# Nanobody variants against a DUF3618 domain-containing protein

The target is a DUF3618 domain-containing protein.

Target sequence: MRSLGQGPVTGGEEDPRVTELRTAVSRLRRELAALRADFPDRATAEEELAALAAMTCEGVPEIPRLRGSLLVLAGAIGSMSALSGALRAVRAAVDLFGAPARRGQESRPRPDHSSDANSPRS

Starting nanobody: QLQLVESGGGLVQAGGSMRLSCAASGTIDGYVIGWHRQAPGKQRELVAKIFLFTGDYDDSVKGRFTISRDNTKNTVYLQMNSLKVEDTAVYYCAARDYKDDEPGYWGQGTQVTVSS

Co-folded model of the target and the binder:
């Protein structure tokens, strides 16, 4: 089963959940930097966004760390309507890490093989 | 058994625009949805893909094509602007589980023909 994961051992494509999180975090960081409004928790928001950005460079982040950072970030900027779209994007990207994709609904394929279909093996 | 149905293809003049749609029979959560194309005598090539927000594009279409996803409808769109004769191909929608290297589901394809 792992042969594909190691066949191109040069590491294929980045996990798309990490890609989406990095993109959303970068957007919010840019929008926060462009926002000139003064508010009490700006420094907290900047610190949490930096932490989230760093997590996207460390492989696949752990869900509790993501949720913890999101909670602090939402508390720091949740009243800033100018940032609400970017915050929603970060929230949606974090949610990708918590949702199970499709557990068990099509237990392994069969030889329905207009596509190829050796059943997976454990 | 996810089914993908493409629509929106047809004939268009060079410089024109066209939008393709890929409707999925069920949730596309957890799938990278890609548009691929195959011109006569050529190999099928990935043109654009999307997971949630971020479109990723082949260099030949950057700035002209935009992929987008309507999360409420399980539908992915390919907006094609500034079409060129070399964009003529059969366009296929494909779904790849984000954990996999290859798509598991393909649509039937829709013909796009760009006339000069």
């Amino acid at each position: 089963m792992r042969s594909l994961g190691q066949g191109p051992v040069t590491g294929g494509e980045e996990d798309p959940r990490v890609t989406e999180l990095r993109t959303a975090v970068s957007r919010l960081r840019r929008e926060l930097a462009a926002l000139r409004a003064d508010f009490p928790d700006r420094a907290t928001a900047e610190e949490e966004l930096a932490a989230l950005a760093a997590m996207t460079c460390e492989g696949v982040p752990e869900i509790p760390r993501l949720r913890g950072s999101l909670l602090v970030l939402a508390g720091a900027i949740g009243s800033m309507s100018a940032l609400s779209g970017a915050l929603r994007a970060v929230r949606a990207a974090v949610d990708l890490f918590g949702a199970p994709a499709r557990r068990g609904q099509e237990s392994r394929p069969r030889p329905d093989h207009s596509s190829d279909a050796n059943s997976p093996r454990s | 058994q996810l089914q993908l149905v493409e629509s929106g293809g047809g004939l268009v003049q060079a410089g024109g625009s066209m939008r393709l749609s890929c409707a999925a029979s069920g949730t596309i959560d957890g799938y990278v949805i890609g548009w691929h194309r195959q011109a006569p005598g050529k190999q099928r090539e990935l043109v654009a893909k999307i997971f949630l927000f971020t479109g990723d594009y082949d260099d030949s279409v950057k700035g002209r094509f935009t992929i987008s996803r309507d999360n409420t409808k399980n539908t992915v769109y390919l907006q094609m602007n500034s079409l060129k004769v070399e964009d003529t191909a059969v366009y296929y929608c494909a779904a790849r589980d984000y954990k996999d290297d290859e798509p598991g589901y393909w649509g039937q394809g829709t013909q796009v023909t760009v006339s000069s």

None of these binders has been made or assayed, and all structures and binding effects are computed predictions.

## CDR2 and CDR3 around target P16 and R17

The first design introduces F51→M and D97→R into the nanobody. F51, in CDR2, rests against target helix residues P16, R17, E20 and L96, while D97, in CDR3, has no stable partner. Predicted affinity is higher, and this becomes the working design. The binder shifts, with M51 meeting the same residues and R97 unengaged. Flexible methionine may fit this site better than a rigid ring, although the two mutations cannot be separated.

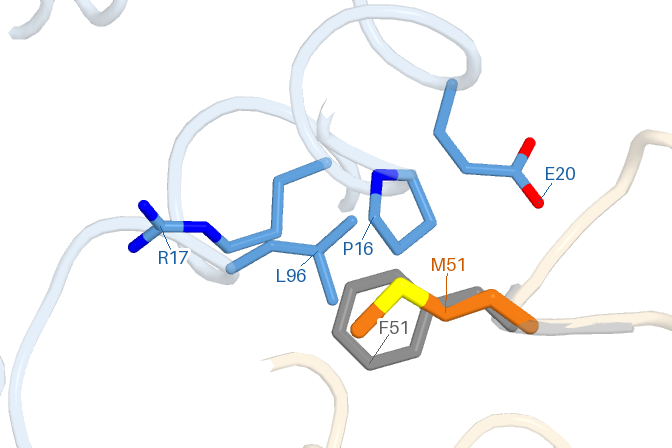
F51→M beside target P16, R17, E20 and L96, with the old side chain gray, the new one orange and target residues blue. The close-ups each come from a single predicted structure, whose polar contacts are dashed; the text counts only contacts that most of the models share.

The next design adds Y31→L, Y98→H and D100→G. Of the original residues, only Y98 engages the target, lying against R17 and hydrogen bonding to it. Predicted affinity is lower, so the mutations are dropped. In a shifted pose, H98 keeps both interactions and also reaches target P16, so the contacts do not explain the loss.

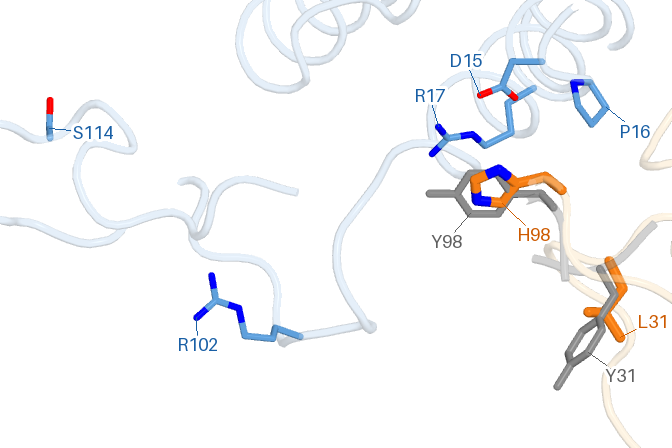
Y98→H and Y31→L, with target D15, P16, R17 and R102.

M51→L, at the site formed by target P16, R17, E20 and L96, is paired with D100→N at an unengaged CDR3 position. The pair lowers predicted affinity and is not kept. L51 has the same partners, but the binder moves and its V32 loses contact with target P16. Branched leucine may seat differently in this background, though D100→N could contribute.

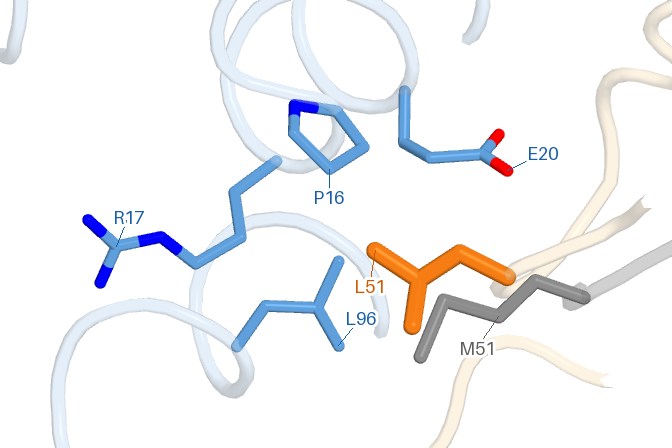
M51→L among target P16, R17, E20 and L96.

## CDR2 at target E20, and the neighboring loops

D29→E alters an unengaged CDR1 residue, while F53→G removes a ring that lies against target A89, at a position whose backbone hydrogen bonds to target E20. Predicted affinity is far lower than for the working design, and the binder cannot be placed reliably. Glycine may both remove nonpolar contact and loosen the backbone that holds target E20.

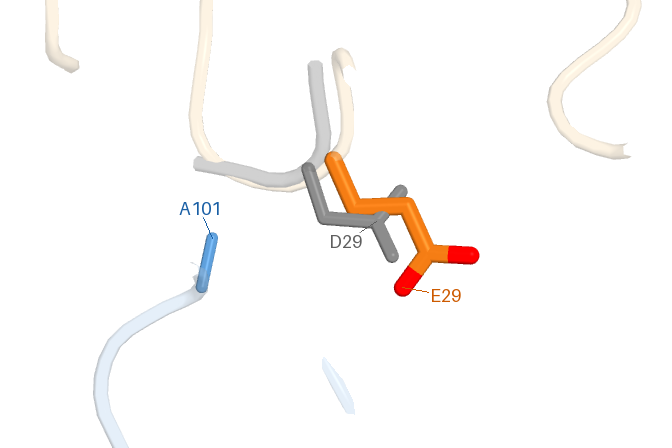
D29→E near target A101, overlaid on the working design's pose.

Another design combines D29→W, M51→W and Y105→Q. Only M51 has stable partners, namely target P16, R17, E20 and L96. The result is a far lower predicted affinity, with no dependable binding geometry. Tryptophan may be too bulky for position 51, but it is not examined alone.

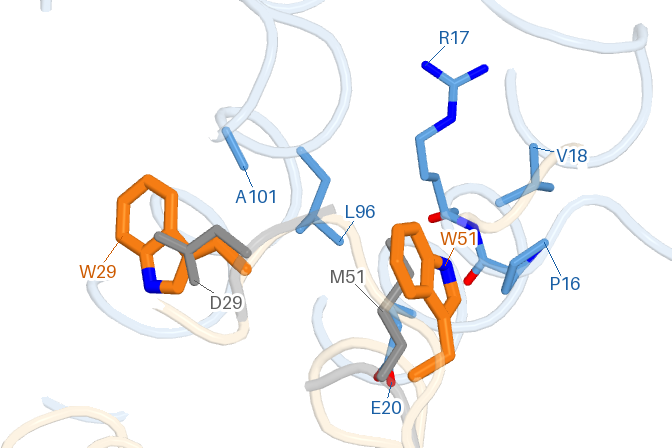
D29→W and M51→W overlaid on the working design's pose, with target P16, R17, E20, L96 and A101.

T27→E, L52→Y and D101→R come next. T27 grazes target R102, D101 is unengaged, and L52 sits against target E20, A92 and L96 while bonding to E20 through its backbone. Predicted affinity is much lower. Y52 retains those contacts, E27 has none and R101 brushes target E13, but the binder adopts a different pose. Accommodating the larger ring could drive this, as could the altered charges.

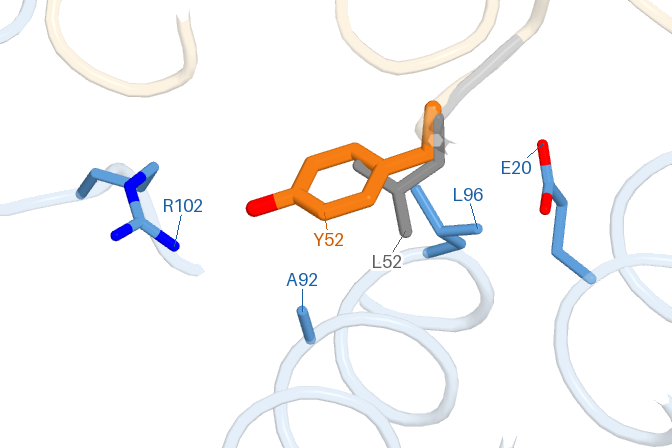
L52→Y with target E20, A92, L96 and R102, the earlier binder overlaid on the new pose.

F53→Y adds a hydroxyl to the ring beside target A89, together with D29→I and K99→Y at positions without stable partners. This design has far lower predicted affinity. Its placement is too uncertain to show which mutation is responsible.

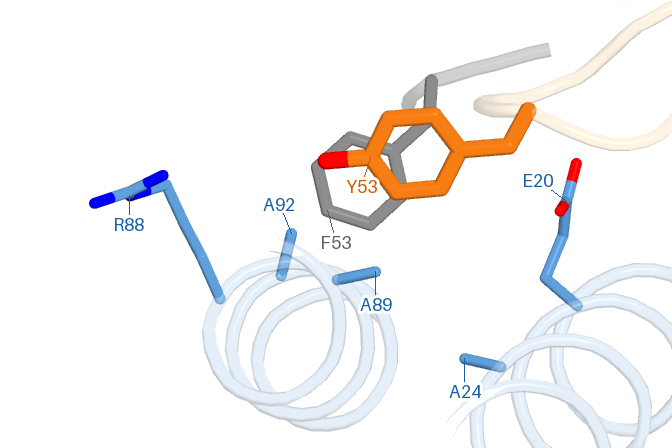
F53→Y with target E20, A24, R88, A89 and A92.

M51→V, L52→Y and T54→V all alter residues that touch target E20. T54 also lies against target T19 and hydrogen bonds to target E20 and T23. Predicted affinity is far lower, and no reliable pose emerges. Valine resembles threonine in shape but lacks its hydroxyl, so lost hydrogen bonds are one plausible cause, alongside a poorer fit at positions 51 and 52.

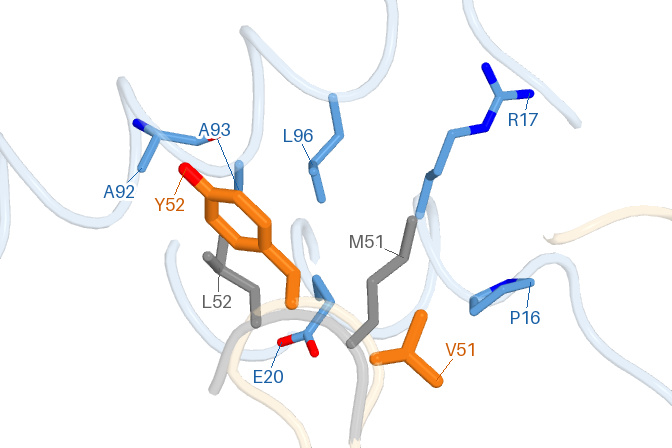
L52→Y and M51→V overlaid on the working design's pose, with target P16, R17, E20, A92 and L96.

In CDR3, Y98→R replaces the tyrosine bonded to target R17, and K99→R changes an unengaged neighbor. Together they give a much lower predicted affinity and an uncertain pose. An arginine at position 98 may be repelled by target R17. The working design still carries only F51→M and D97→R.

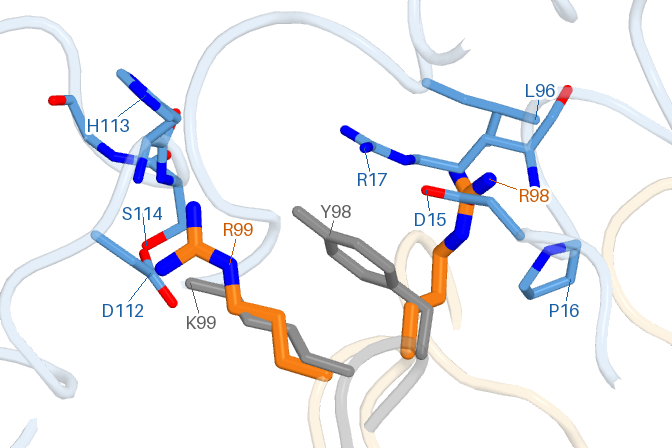
Y98→R and K99→R overlaid on the working design's pose, with target D15 to R17 and D112 to S115.

## Binder positions 53 and 54, facing target T23 and A89

F53→E, T54→N and D100→Y change the ring beside target A89, the threonine bonded to target E20 and T23, and an unengaged aspartate. Predicted affinity is lower. In a shifted pose, both backbone bonds to target E20 survive, but the side-chain bonds and the contacts with target T19 and A89 disappear. These losses probably matter, and Y100 adds no contact to offset them.

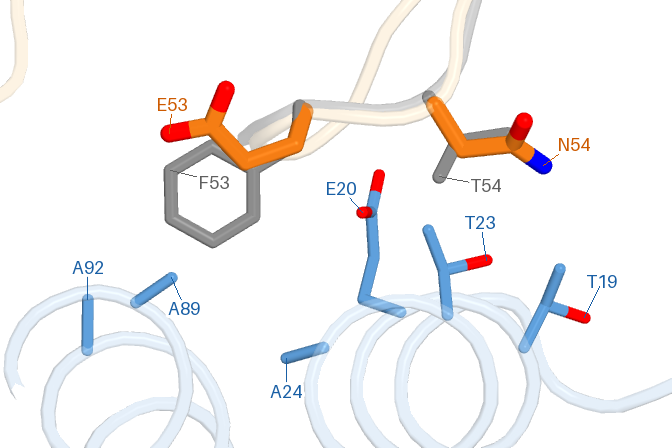
T54→N and F53→E with target T19, E20, T23 and A89.

F53→E is then combined with D29→K, again replacing the ring at target A89 and an unengaged residue. Relative to the working design, predicted affinity is lower. The binder shifts and K29 forms a salt bridge with target D95, while E53 keeps only its backbone bond. A carboxylate likely suits this alanine-rich patch poorly, especially near the acidic target E20.

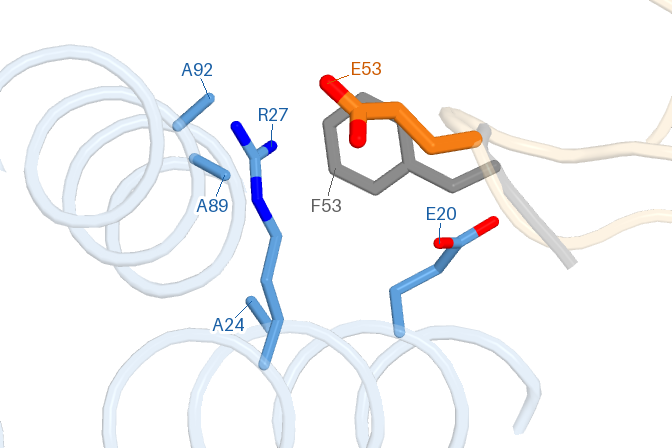
F53→E with target E20, A24, R27, A89 and A92.

F53→R puts the opposite charge beside target A89, accompanied by D29→E and K99→L at unengaged positions. Predicted affinity is far lower, with no trustworthy pose. A long, charged side chain may be hard to accommodate on this nonpolar surface, though its effect is not isolated.

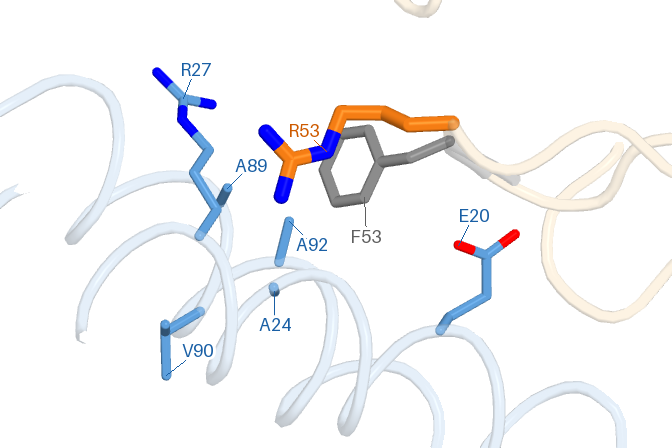
F53→R overlaid on the working design's pose, with target E20, A24, R27, A89 and A92.

F53→H and T54→K replace the side chains that meet target A89 and target T19, E20 and T23, respectively. The pair gives much lower predicted affinity, and the binding geometry is unresolved. Lysine is probably too long to reproduce threonine's hydrogen bonds, and histidine is more polar than phenylalanine. The working design is unchanged.

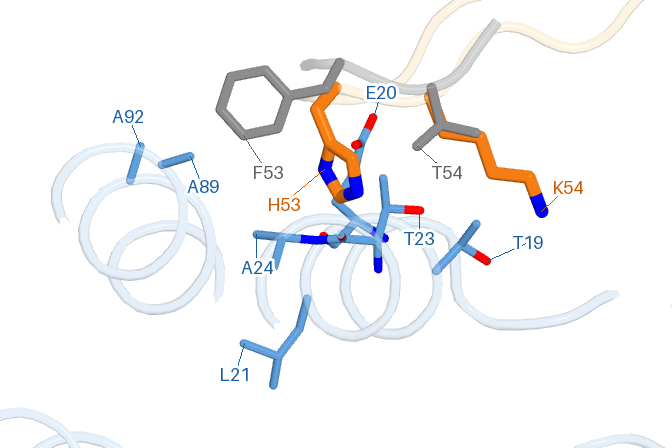
F53→H and T54→K overlaid on the working design's pose, with target T19, E20, T23 and A89.

## The target helices and the loop from P100 to R103

M51→L returns, now with R97→Y and K99→S. M51 touches target P16, R17, E20 and L96, whereas neither CDR3 residue has a stable partner. Predicted affinity is higher, and all three mutations enter the working design.

L51 keeps the same partners in a shifted pose. Y97 hydrogen bonds to the backbone of target P100 and lies against target A101 and R102, with S99 grazing the latter. Binder L2, T27 and Y31 also engage target R103. Removing two positive charges and adding a ring plausibly suits this arginine-bearing loop. Because M51→L earlier accompanied a loss, the CDR3 pair is the likelier source of the gain.

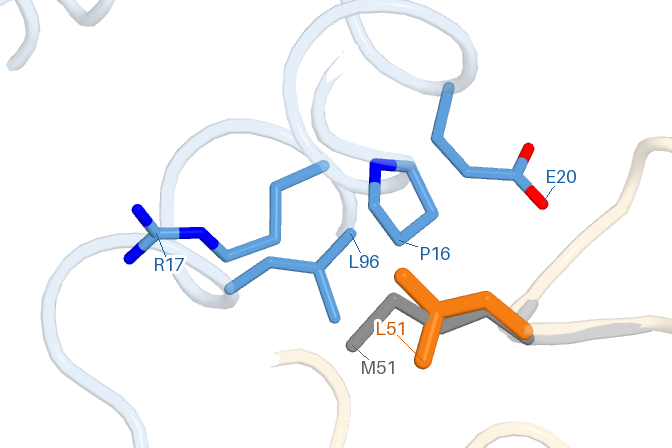
M51→L with target P16, R17, E20 and L96, the earlier binder overlaid on the new pose.

D29→E and F53→Y are applied to this background, where D29 skims target P100 and the F53 ring meets target A89. Predicted affinity is essentially unchanged, and neither is kept. With a shift in pose, E29 settles against target P100 and Y53 adds target A92, while binder Y105 loses target E106. Tyrosine thus appears tolerated at position 53, suggesting that the earlier loss with F53→Y depends on its companion mutations or background.

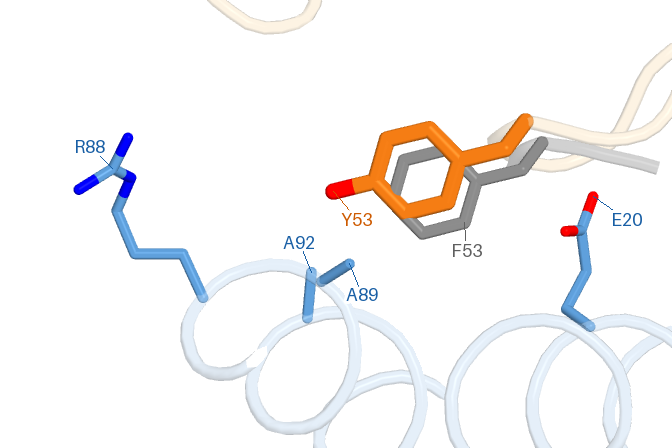
F53→Y with target E20, R88, A89 and A92.

Y31→M is paired with L51→M. Y31 lies against target R103 and bonds to its backbone, and L51 meets target P16, R17, E20 and L96. This design has higher predicted affinity and becomes the working design.

M51 keeps those partners, and M31 has no stable contact. As the pose shifts, binder T54 regains target T19, and binder Y97 trades its hydrogen bond for close contact with target P100 and R103. Binder L2 and T27 release target R103. Methionine may seat CDR2 better, consistent with the earlier results at position 51, but Y31→M may share the credit.

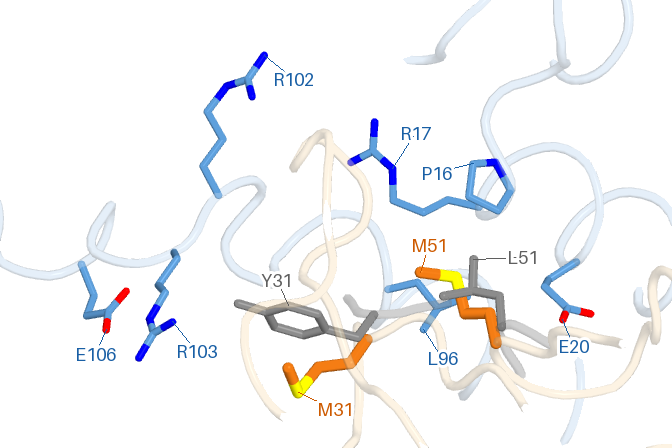
L51→M and Y31→M with target P16, R17, E20, L96 and R103.

## The whole interface

The best design overall differs from the start by Y31→M, F51→M, D97→Y and K99→S. Its predicted affinity is far higher than the starting nanobody's, and its interface is modelled with confidence.

Final nanobody: QLQLVESGGGLVQAGGSMRLSCAASGTIDGMVIGWHRQAPGKQRELVAKIMLFTGDYDDSVKGRFTISRDNTKNTVYLQMNSLKVEDTAVYYCAARYYSDDEPGYWGQGTQVTVSS

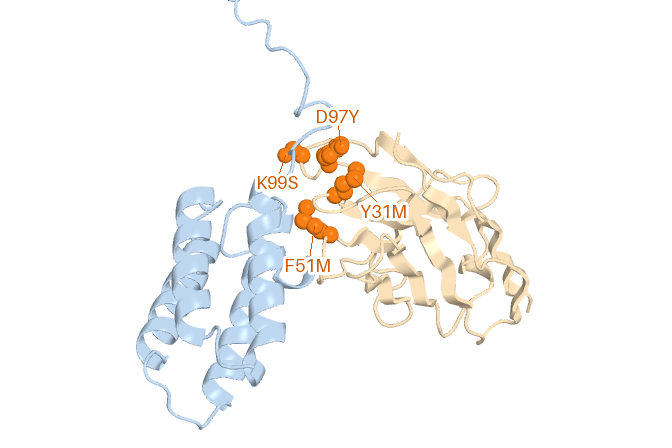
The final complex, with the target pale blue, the binder pale orange and side chains that differ from the start as orange spheres.

The predictions favor a binder that holds the target helices through CDR2 positions 51 to 54, with the backbone of 52 to 54 bonded to target E20. Although mutations are only examined in combination, they point to flexible, nonpolar methionine at 51, leucine at 52 against target A92 and L96, phenylalanine or possibly tyrosine at 53 against target A89, and threonine at 54, whose hydroxyl serves target E20 and T23.

In CDR3, they favor tyrosine at 98 for target R17, and tyrosine at 97 with small, neutral serine at 99 along the target loop from P100 to R103. They disfavor designs carrying tryptophan or valine at 51, tyrosine at 52, glycine, histidine or a charge at 53, a replacement for threonine at 54, or histidine or arginine at 98.